Stepwise mutation of a nanobody against a HicA family toxin

The target was a type II toxin-antitoxin system HicA family toxin from Actinomycetes: MPVPSQPAHLSKHQRSTLRQIFQHPAGHNIGWRAVLSLLAAVGSAEERHDGKVAVTIGAQTEYFEPPRHKDITTQAVVNLRRMLTQTGYRADAAKPPAGSAP

The starting binder was a 125-residue nanobody: QVQLVETGGGLVQTGGSLRLSCKASGRTFFMLTMGWFRQAPGKERDFVAKIKPFGGSTTYADSVKGRFTISRDNASNMVYLLMNNLKPEDTAVYYCAASRSINLAEVPASAYDYWGQGTQVTVSS

Modelled complex:
């Protein structure tokens, strides 16, 4: 069997969630359930007994608090973006900026 | 906590069909990997089928492939097992089970965190 691939076949909704994670300003309406659906394609997630969720993307595992409301925090978006970037993911709508960028 | 309740068991003749239902309680059903297991008297609990969340893949034991179909409905928190072409060796208590992992690769019962009380299926000749 080939090694697990990072480029997964994403559904339309999963691609939209990936785009939202990479866009600025970050959408305040990125739902936790949409993130978990994306993780089913690009990583994994496991709910721990303490209520935190262990999120794995590539070789990285980070622990997230499920939000009290349906949407994730800006900090969670930044963390997810970092994890996805380090694994080589890019949103379909996110392209490298022309020239030098910060 | 997740609570699981199976229904739909009963007595059926060889070649018949049954559909088992599993109602899940709790707010996290949508992210659970769901499975069905069965246990005949004096035997260990055997894997039957599992279904991952988020339009995820299904996996079946070889002995039921092509005869059984697992499905889920997140709107109603239900998991189903459609059993066609039943055989006497399918006679068992059937258990609904759930794992906290959305990408559970494993099939053994030890990988599942929550269990129902079971429903009896009896297939007569």
């Amino acid at each position: 069997m080939p090694v697990p691939s990072q480029p997964a076949h994403l559904s339309k909704h999963q691609r939209s969630t990936l785009r939202q994670i990479f866009q600025h300003p970050a959408g305040h309406n990125i739902g936790w359930r949409a993130v978990l659906s994306l993780l089913a394609a690009v990583g994994s997630a496991e709910e721990r007994h303490d209520g935190k969720v262990a999120v794995t993307i590539g070789a990285q595992t980070e622990y997230f608090e499920p939000p009290r409301h349906k949407d994730i925090t800006t900090q969670a978006v930044v963390n997810l973006r970092r994890m996805l970037t380090q694994t080589g993911y890019r949103a379909d709508a996110a392209k490298p900026p022309a020239g030098s960028a910060p | 906590q997740v609570q699981l309740v199976e229904t739909g068991g009963g007595l059926v003749q060889t070649g018949g069909s049954l559909r088992l239902s599993c109602k899940a309680s709790g707010r996290t059903f949508f992210m659970l990997t769901m499975g069905w297991f069965r246990q005949a008297p004096g035997k260990e609990r055997d894997f039957v089928a599992k279904i991952k969340p988020f339009g995820g893949s299904t996996t079946y034991a070889d002995s039921v492939k092509g005869r059984f179909t697992i499905s889920r409905d997140n709107a109603s928190n239900m998991v189903y097992l459609l059993m066609n072409n039943l055989k006497p060796e399918d006679t068992a208590v059937y258990y609904c089970a759930a794992s906290r992992s959305i990408n559970l690769a494993e099939v053994p019962a030890s990988a599942y965190d929550y269990w129902g009380q079971g429903t009896q299926v009896t297939v007569s000749s």

The site comprised a target helix bearing R33, L36, S37, L39 and A40, a loop at G43, and a strand from S44 to R48, with H49 and V53 nearby. Binder residues F30 and M31 of CDR1 and F54 of CDR2 lay against the helix. In CDR3, R100 and I102 paired their backbones with the strand, while N103 reached the loop. Numbering is sequential along each chain and follows no antibody scheme. All structures and binding outcomes were computed, and none was measured.

Step 1. The predicted outcome of R to Q at position 27, L to S at position 32 and I to M at position 102 was improved binding, and this variant became the parent. M102 kept the contacts of isoleucine and added target L36, suggesting that a longer, unbranched chain suited the hydrophobic patch between helix and strand. Binder M31 also gained target A45. Q27 only grazed the target and S32 made no lasting contact, although neither could be excluded as a contributor.

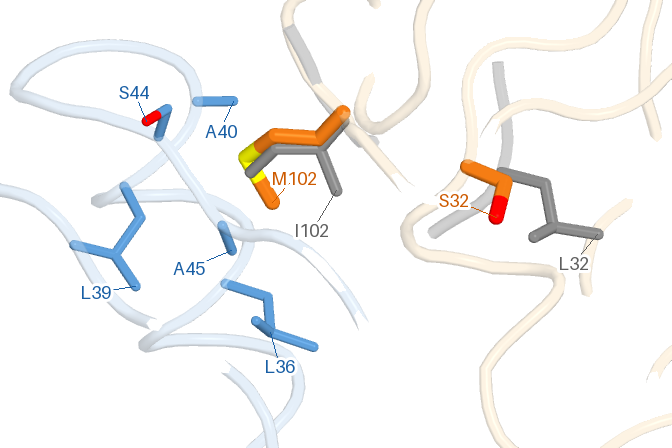
I to M at position 102 and L to S at position 32, with old side chains gray, new ones orange, and target L36, L39, A40, S44 and A45 blue. The close-ups each come from a single predicted structure, whose polar contacts are dashed; the discussion ignores those that don't recur across predictions.

Step 2. The prediction was that S to G at position 101 and N to F at position 103 greatly weakened binding, so the parent was kept. The variant could not be placed reliably on the target. N103 had hydrogen-bonded to the backbone of target A40 and G43, which a phenyl ring cannot do, and glycine may have loosened CDR3.

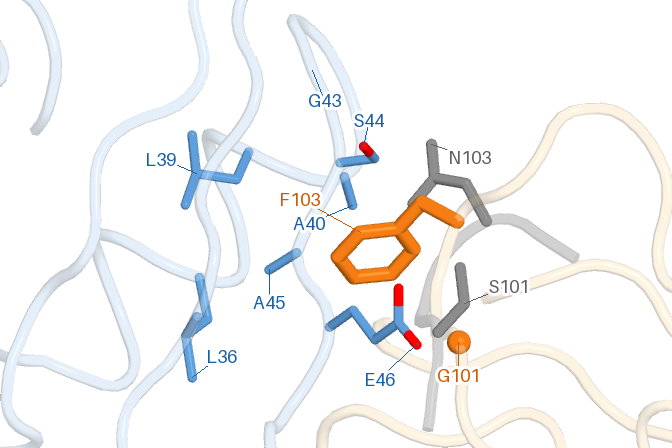
S to G at position 101 and N to F at position 103, near target A40, G43, S44, A45 and E46.

Step 3. The binder carrying T to M at position 28 and N to K at position 103 outperformed the parent in modelled binding and replaced it. M28 gave up threonine's hydrogen bond to target E47 but rested against both E47 and V53, while binder Y114 gained a hydrogen bond to E47. K103 preserved the bonds to the target backbone at A40 and G43 and added packing against A40, plausibly because lysine carries its donor on a long aliphatic stem.

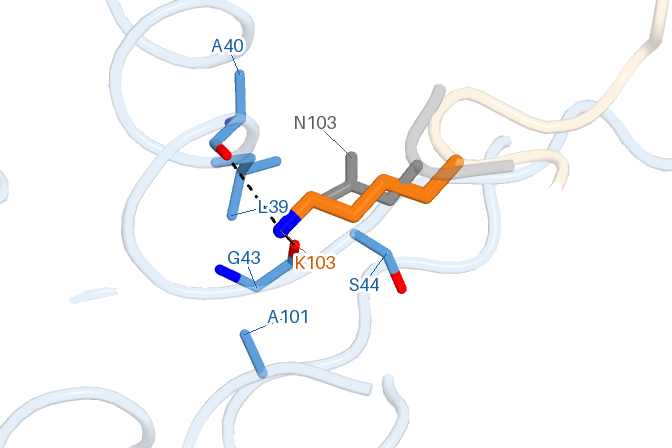
N to K at position 103, with target L39, A40, G43 and S44.

Step 4. The computed outcome of F to Y at position 30 and R to N at position 100 was a loss in binding, and neither was retained. Y30 met target R33 and L36 as before. N100 maintained the backbone pairing with target E47 but lost both packing and a hydrogen bond with H49, probably for lack of reach. The bond from binder Y114 to target E47 also disappeared.

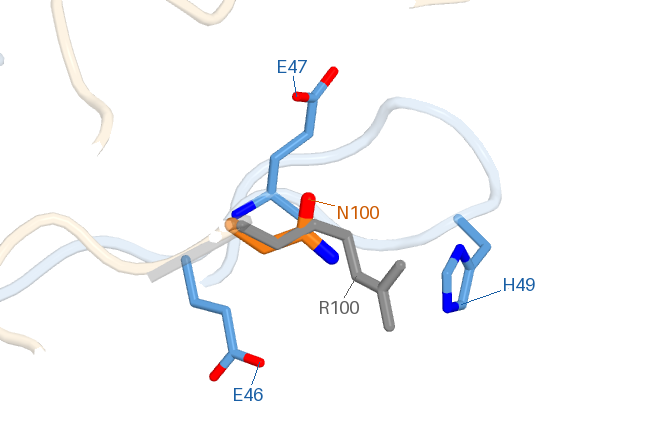
R to N at position 100, with target E46, E47 and H49.

Step 5. Together, F to Y at position 30, M to L at position 31 and Y to S at position 114 were expected to weaken binding, and the parent stood. Y30 gained a hydrogen bond to target W32. However, L31 touched only target L36, where methionine had also reached A45, E46 and V53, and S114 lost the bond to E47. These losses may have outweighed the new bond.

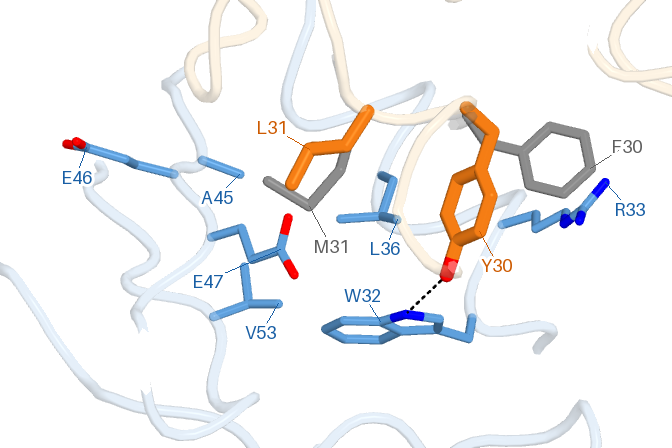
F to Y at position 30 and M to L at position 31, with target W32, R33, L36, A45, E46 and V53.

Step 6. The variant with F to A at position 30 and F to R at position 54 fell far below the parent in predicted binding and was discarded. No dependable bound arrangement emerged. Both rings had covered the target helix around L36, so the likely cost was the removal of one nonpolar surface and the replacement of the other with a charge.

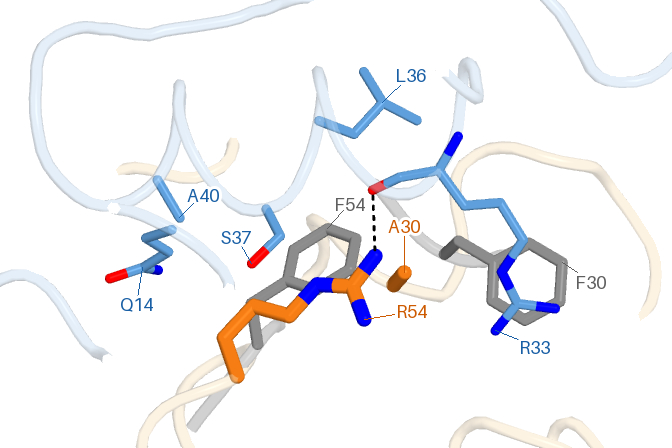
F to A at position 30 and F to R at position 54, with target R33, L36, S37 and A40.

Step 7. The modelled result of S to V at position 101 and P to G at position 108 was an improvement in binding, and both were carried forward. V101 settled against target E46, which serine had only brushed, and valine's preference for extended backbones may have supported the strand pairing on either side. Binder K103 lost its contact with target S44. Position 108 had no persistent contact before or after, leaving its role unexplained.

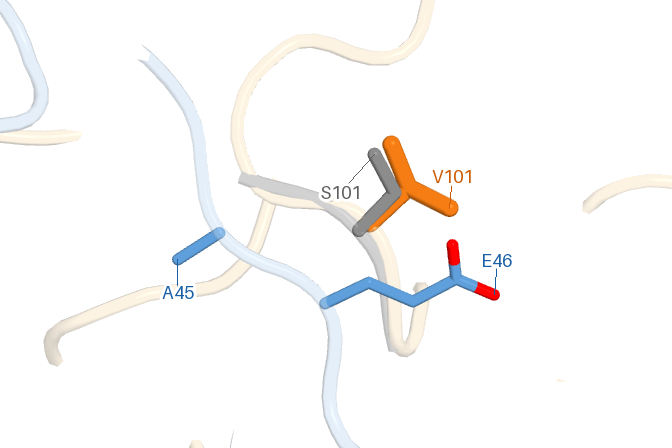
S to V at position 101, with target A45 and E46.

Step 8. The mutations M to L at position 31 and K to Q at position 103 were predicted to weaken binding sharply and were dropped. The complex was too uncertain to interpret. In the parent, M31 spanned target L36, A45, E46, E47 and V53, a reach that leucine had lacked in step 5. Glutamine may also have served the target backbone at A40 and G43 less well than the longer, charged lysine.

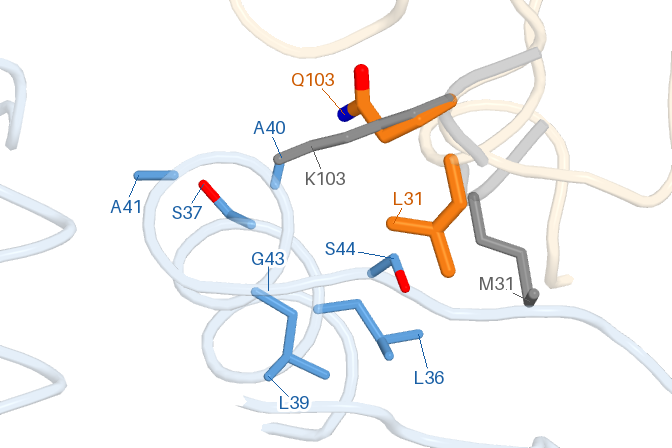
M to L at position 31 and K to Q at position 103, with target L36, A40, G43 and S44.

Step 9. With P to L at position 53 and Y to W at position 114, the binder greatly underperformed the parent in computed binding and was set aside. It had no reliable placement. P53 had scarcely met target A40, so any role it had probably lay in shaping CDR2 beside F54. Tryptophan lacks the hydroxyl through which Y114 presumably bonded to target E47.

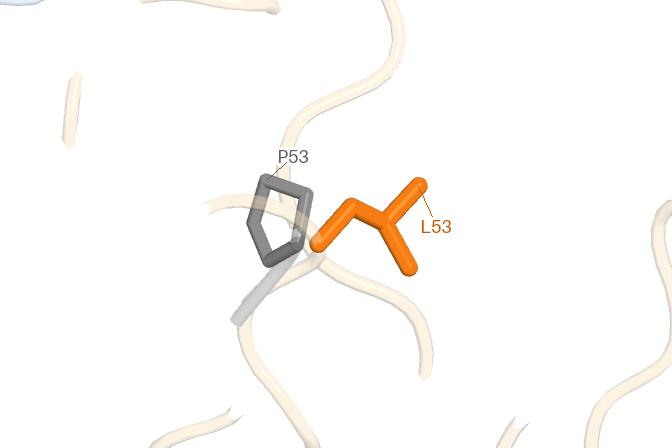
P to L at position 53, with the variant laid onto the parent's pose and no target residue close enough to draw.

Step 10. The predicted outcome of R to N at position 100 and K to T at position 103 was a large loss in binding, leaving the parent in place. No trustworthy complex was obtained. In this parent, R100 formed a salt bridge with target E47 and hydrogen bonds to H49 and the R48 backbone. Two shorter, neutral residues probably could not reproduce this network or lysine's bonds to target A40 and G43.

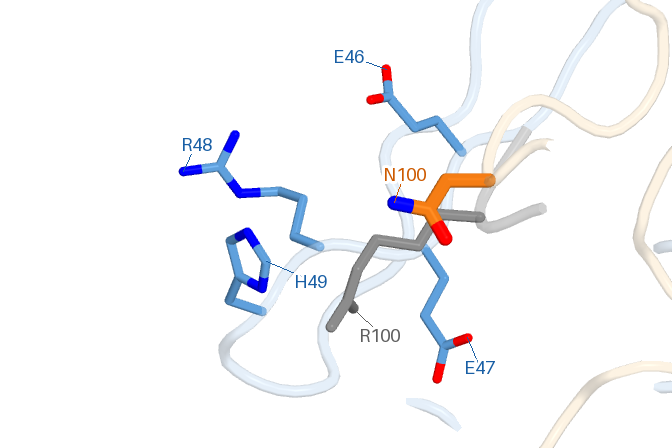
R to N at position 100, with target E46, E47, R48 and H49.

Step 11. The calculation indicated that M to I at position 102 and K to N at position 103 weakened binding greatly, so this return to the starting residues was rejected. I102 kept its backbone bond to target A45 but lost L39 and S44. N103 bonded to target G43 and touched S44 but released A40. Binder M31 also lost target E46, E47 and V53, suggesting that these CDR3 side chains helped to seat CDR1.

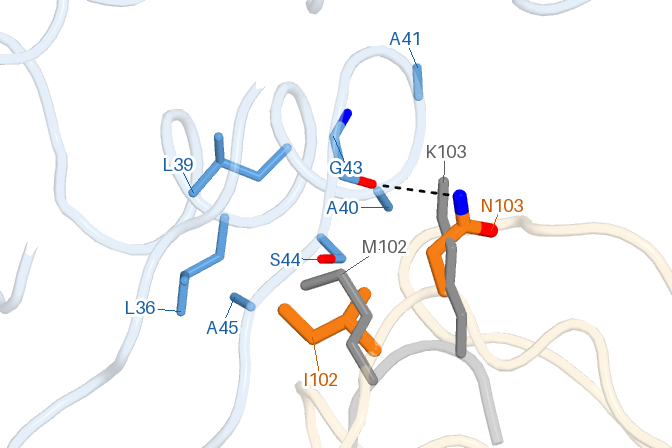
M to I at position 102 and K to N at position 103, with target L36, L39, A40, G43, S44 and A45.

Step 12. The binder bearing F to D at position 30 and M to V at position 31 trailed the parent by a wide margin in predicted binding and was not kept. Its position on the target was unresolved. Aspartate might in principle have paired with target R33, but it removed the ring that lay there, and valine was probably too short to bridge helix and strand as M31 had.

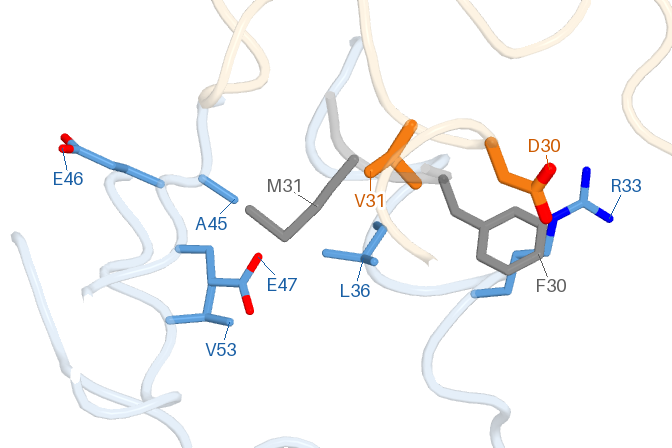
F to D at position 30 and M to V at position 31, with target R33, L36, A45, E46, E47 and V53.

Step 13. The computed effect of V to Y at position 101 and M to L at position 102 was a severe loss in binding, and the parent remained. With no credible complex, the cause was uncertain. Tyrosine may have been too bulky beside target E46, or branched leucine may have fitted poorly among target L36, L39 and A40.

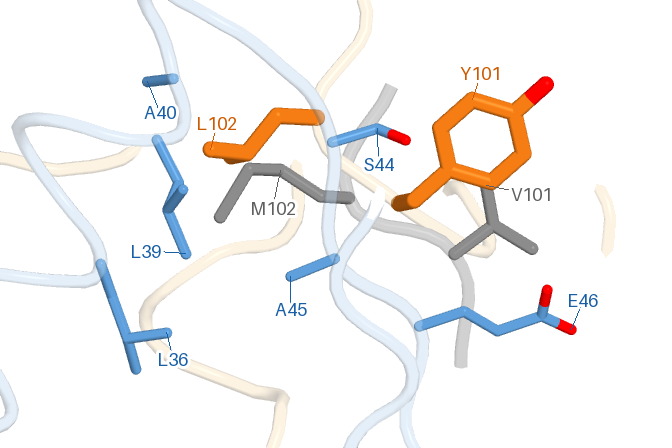
V to Y at position 101 and M to L at position 102, with target L36, L39, A40, A45 and E46.

Step 14. The pair M to T at position 102 and K to L at position 103 was expected to weaken binding substantially and went no further. Again the binding geometry was unclear. Threonine offered the target's hydrophobic patch a small, polar side chain, while leucine had no side-chain donor for the backbone of target A40 and G43. Either mismatch could have been responsible.

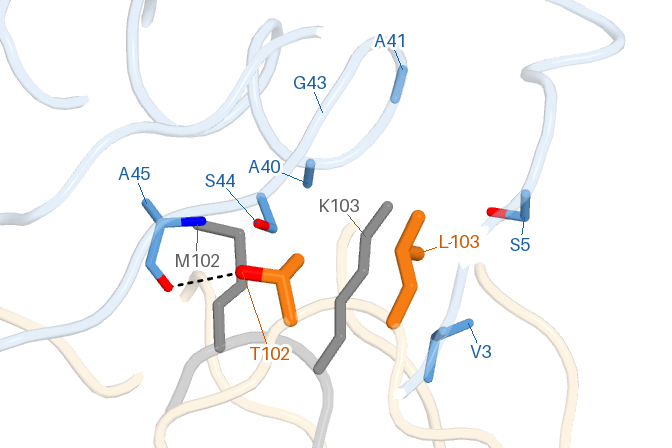
M to T at position 102 and K to L at position 103, with target A40, G43, S44 and A45.

Step 15. The variant carrying Q to E at position 27 and F to L at position 30 surpassed the parent in modelled binding and succeeded it. L30 lay against target R33 as phenylalanine had, so an aromatic ring appeared unnecessary there. E27 only skimmed target P66, where glutamine had skimmed P66 and P67. These nearly unchanged contacts did not explain the gain.

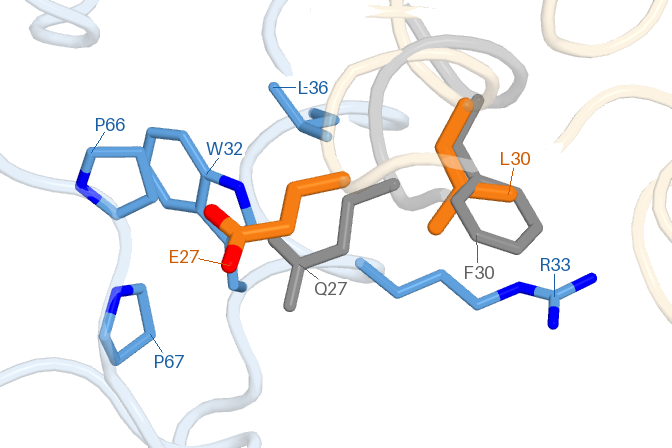
Q to E at position 27 and F to L at position 30, with target W32, R33, L36, P66 and P67.

Step 16. The predicted outcome of F to W at position 54 and K to R at position 103 was a large loss in binding, and the parent was retained. W54 stayed on the target helix but lost R33. R103 kept lysine's hydrogen bonds but leaned on target S44 instead of A40. Binder R100 lost its salt bridge to target E47 and its bond to R48, and binder M102 lost target L36. New contacts from binder L30 to target L36 and from R100 to the E47 backbone apparently did not compensate. The larger side chains may have shifted the whole interface.

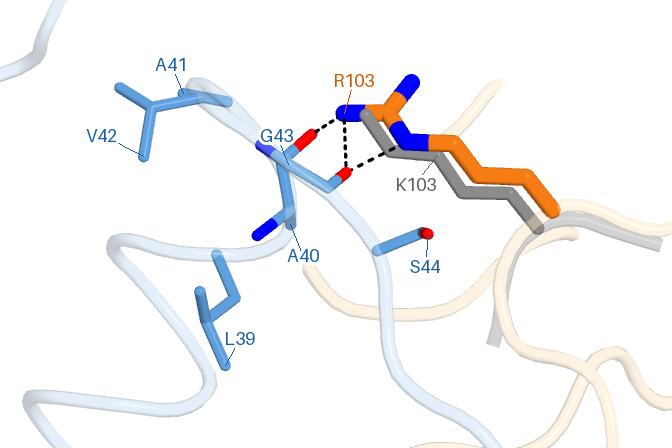
K to R at position 103, with target L39, A40, G43 and S44.

The best design arose at step 15 and combined the mutations of steps 1, 3, 7 and 15. Its interface was modelled with confidence, and its predicted binding was far better than that of the starting nanobody.

Its sequence was: QVQLVETGGGLVQTGGSLRLSCKASGEMFLMSTMGWFRQAPGKERDFVAKIKPFGGSTTYADSVKGRFTISRDNASNMVYLLMNNLKPEDTAVYYCAASRVMKLAEVGASAYDYWGQGTQVTVSS

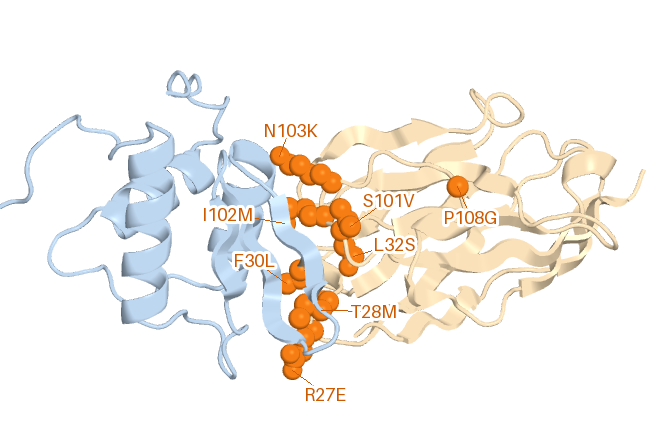
The whole final complex, with the target pale blue, the binder pale orange and side chains that differ from the start as orange spheres.

Because mutations always came in groups, preferences at single positions remained inferences. The predictions favored a CDR3 paired by its backbone to target A45 and E47, with arginine at position 100 engaging E47 and H49 and compact valine at 101 against E46. They also favored flexible methionine at 102 between helix and strand, lysine at 103 donating to the backbone of target A40 and G43, and tyrosine at 114 bonding to E47. In the other loops they favored nonpolar packing, with methionines at 28 and 31 reaching target V53, leucine or phenylalanine at 30 against R33, and phenylalanine at 54 across the helix. They argued against shorter or branched replacements at 31 and 102, loss of the long arginine at 100, and departures from F54 and K103, even chemically conservative ones.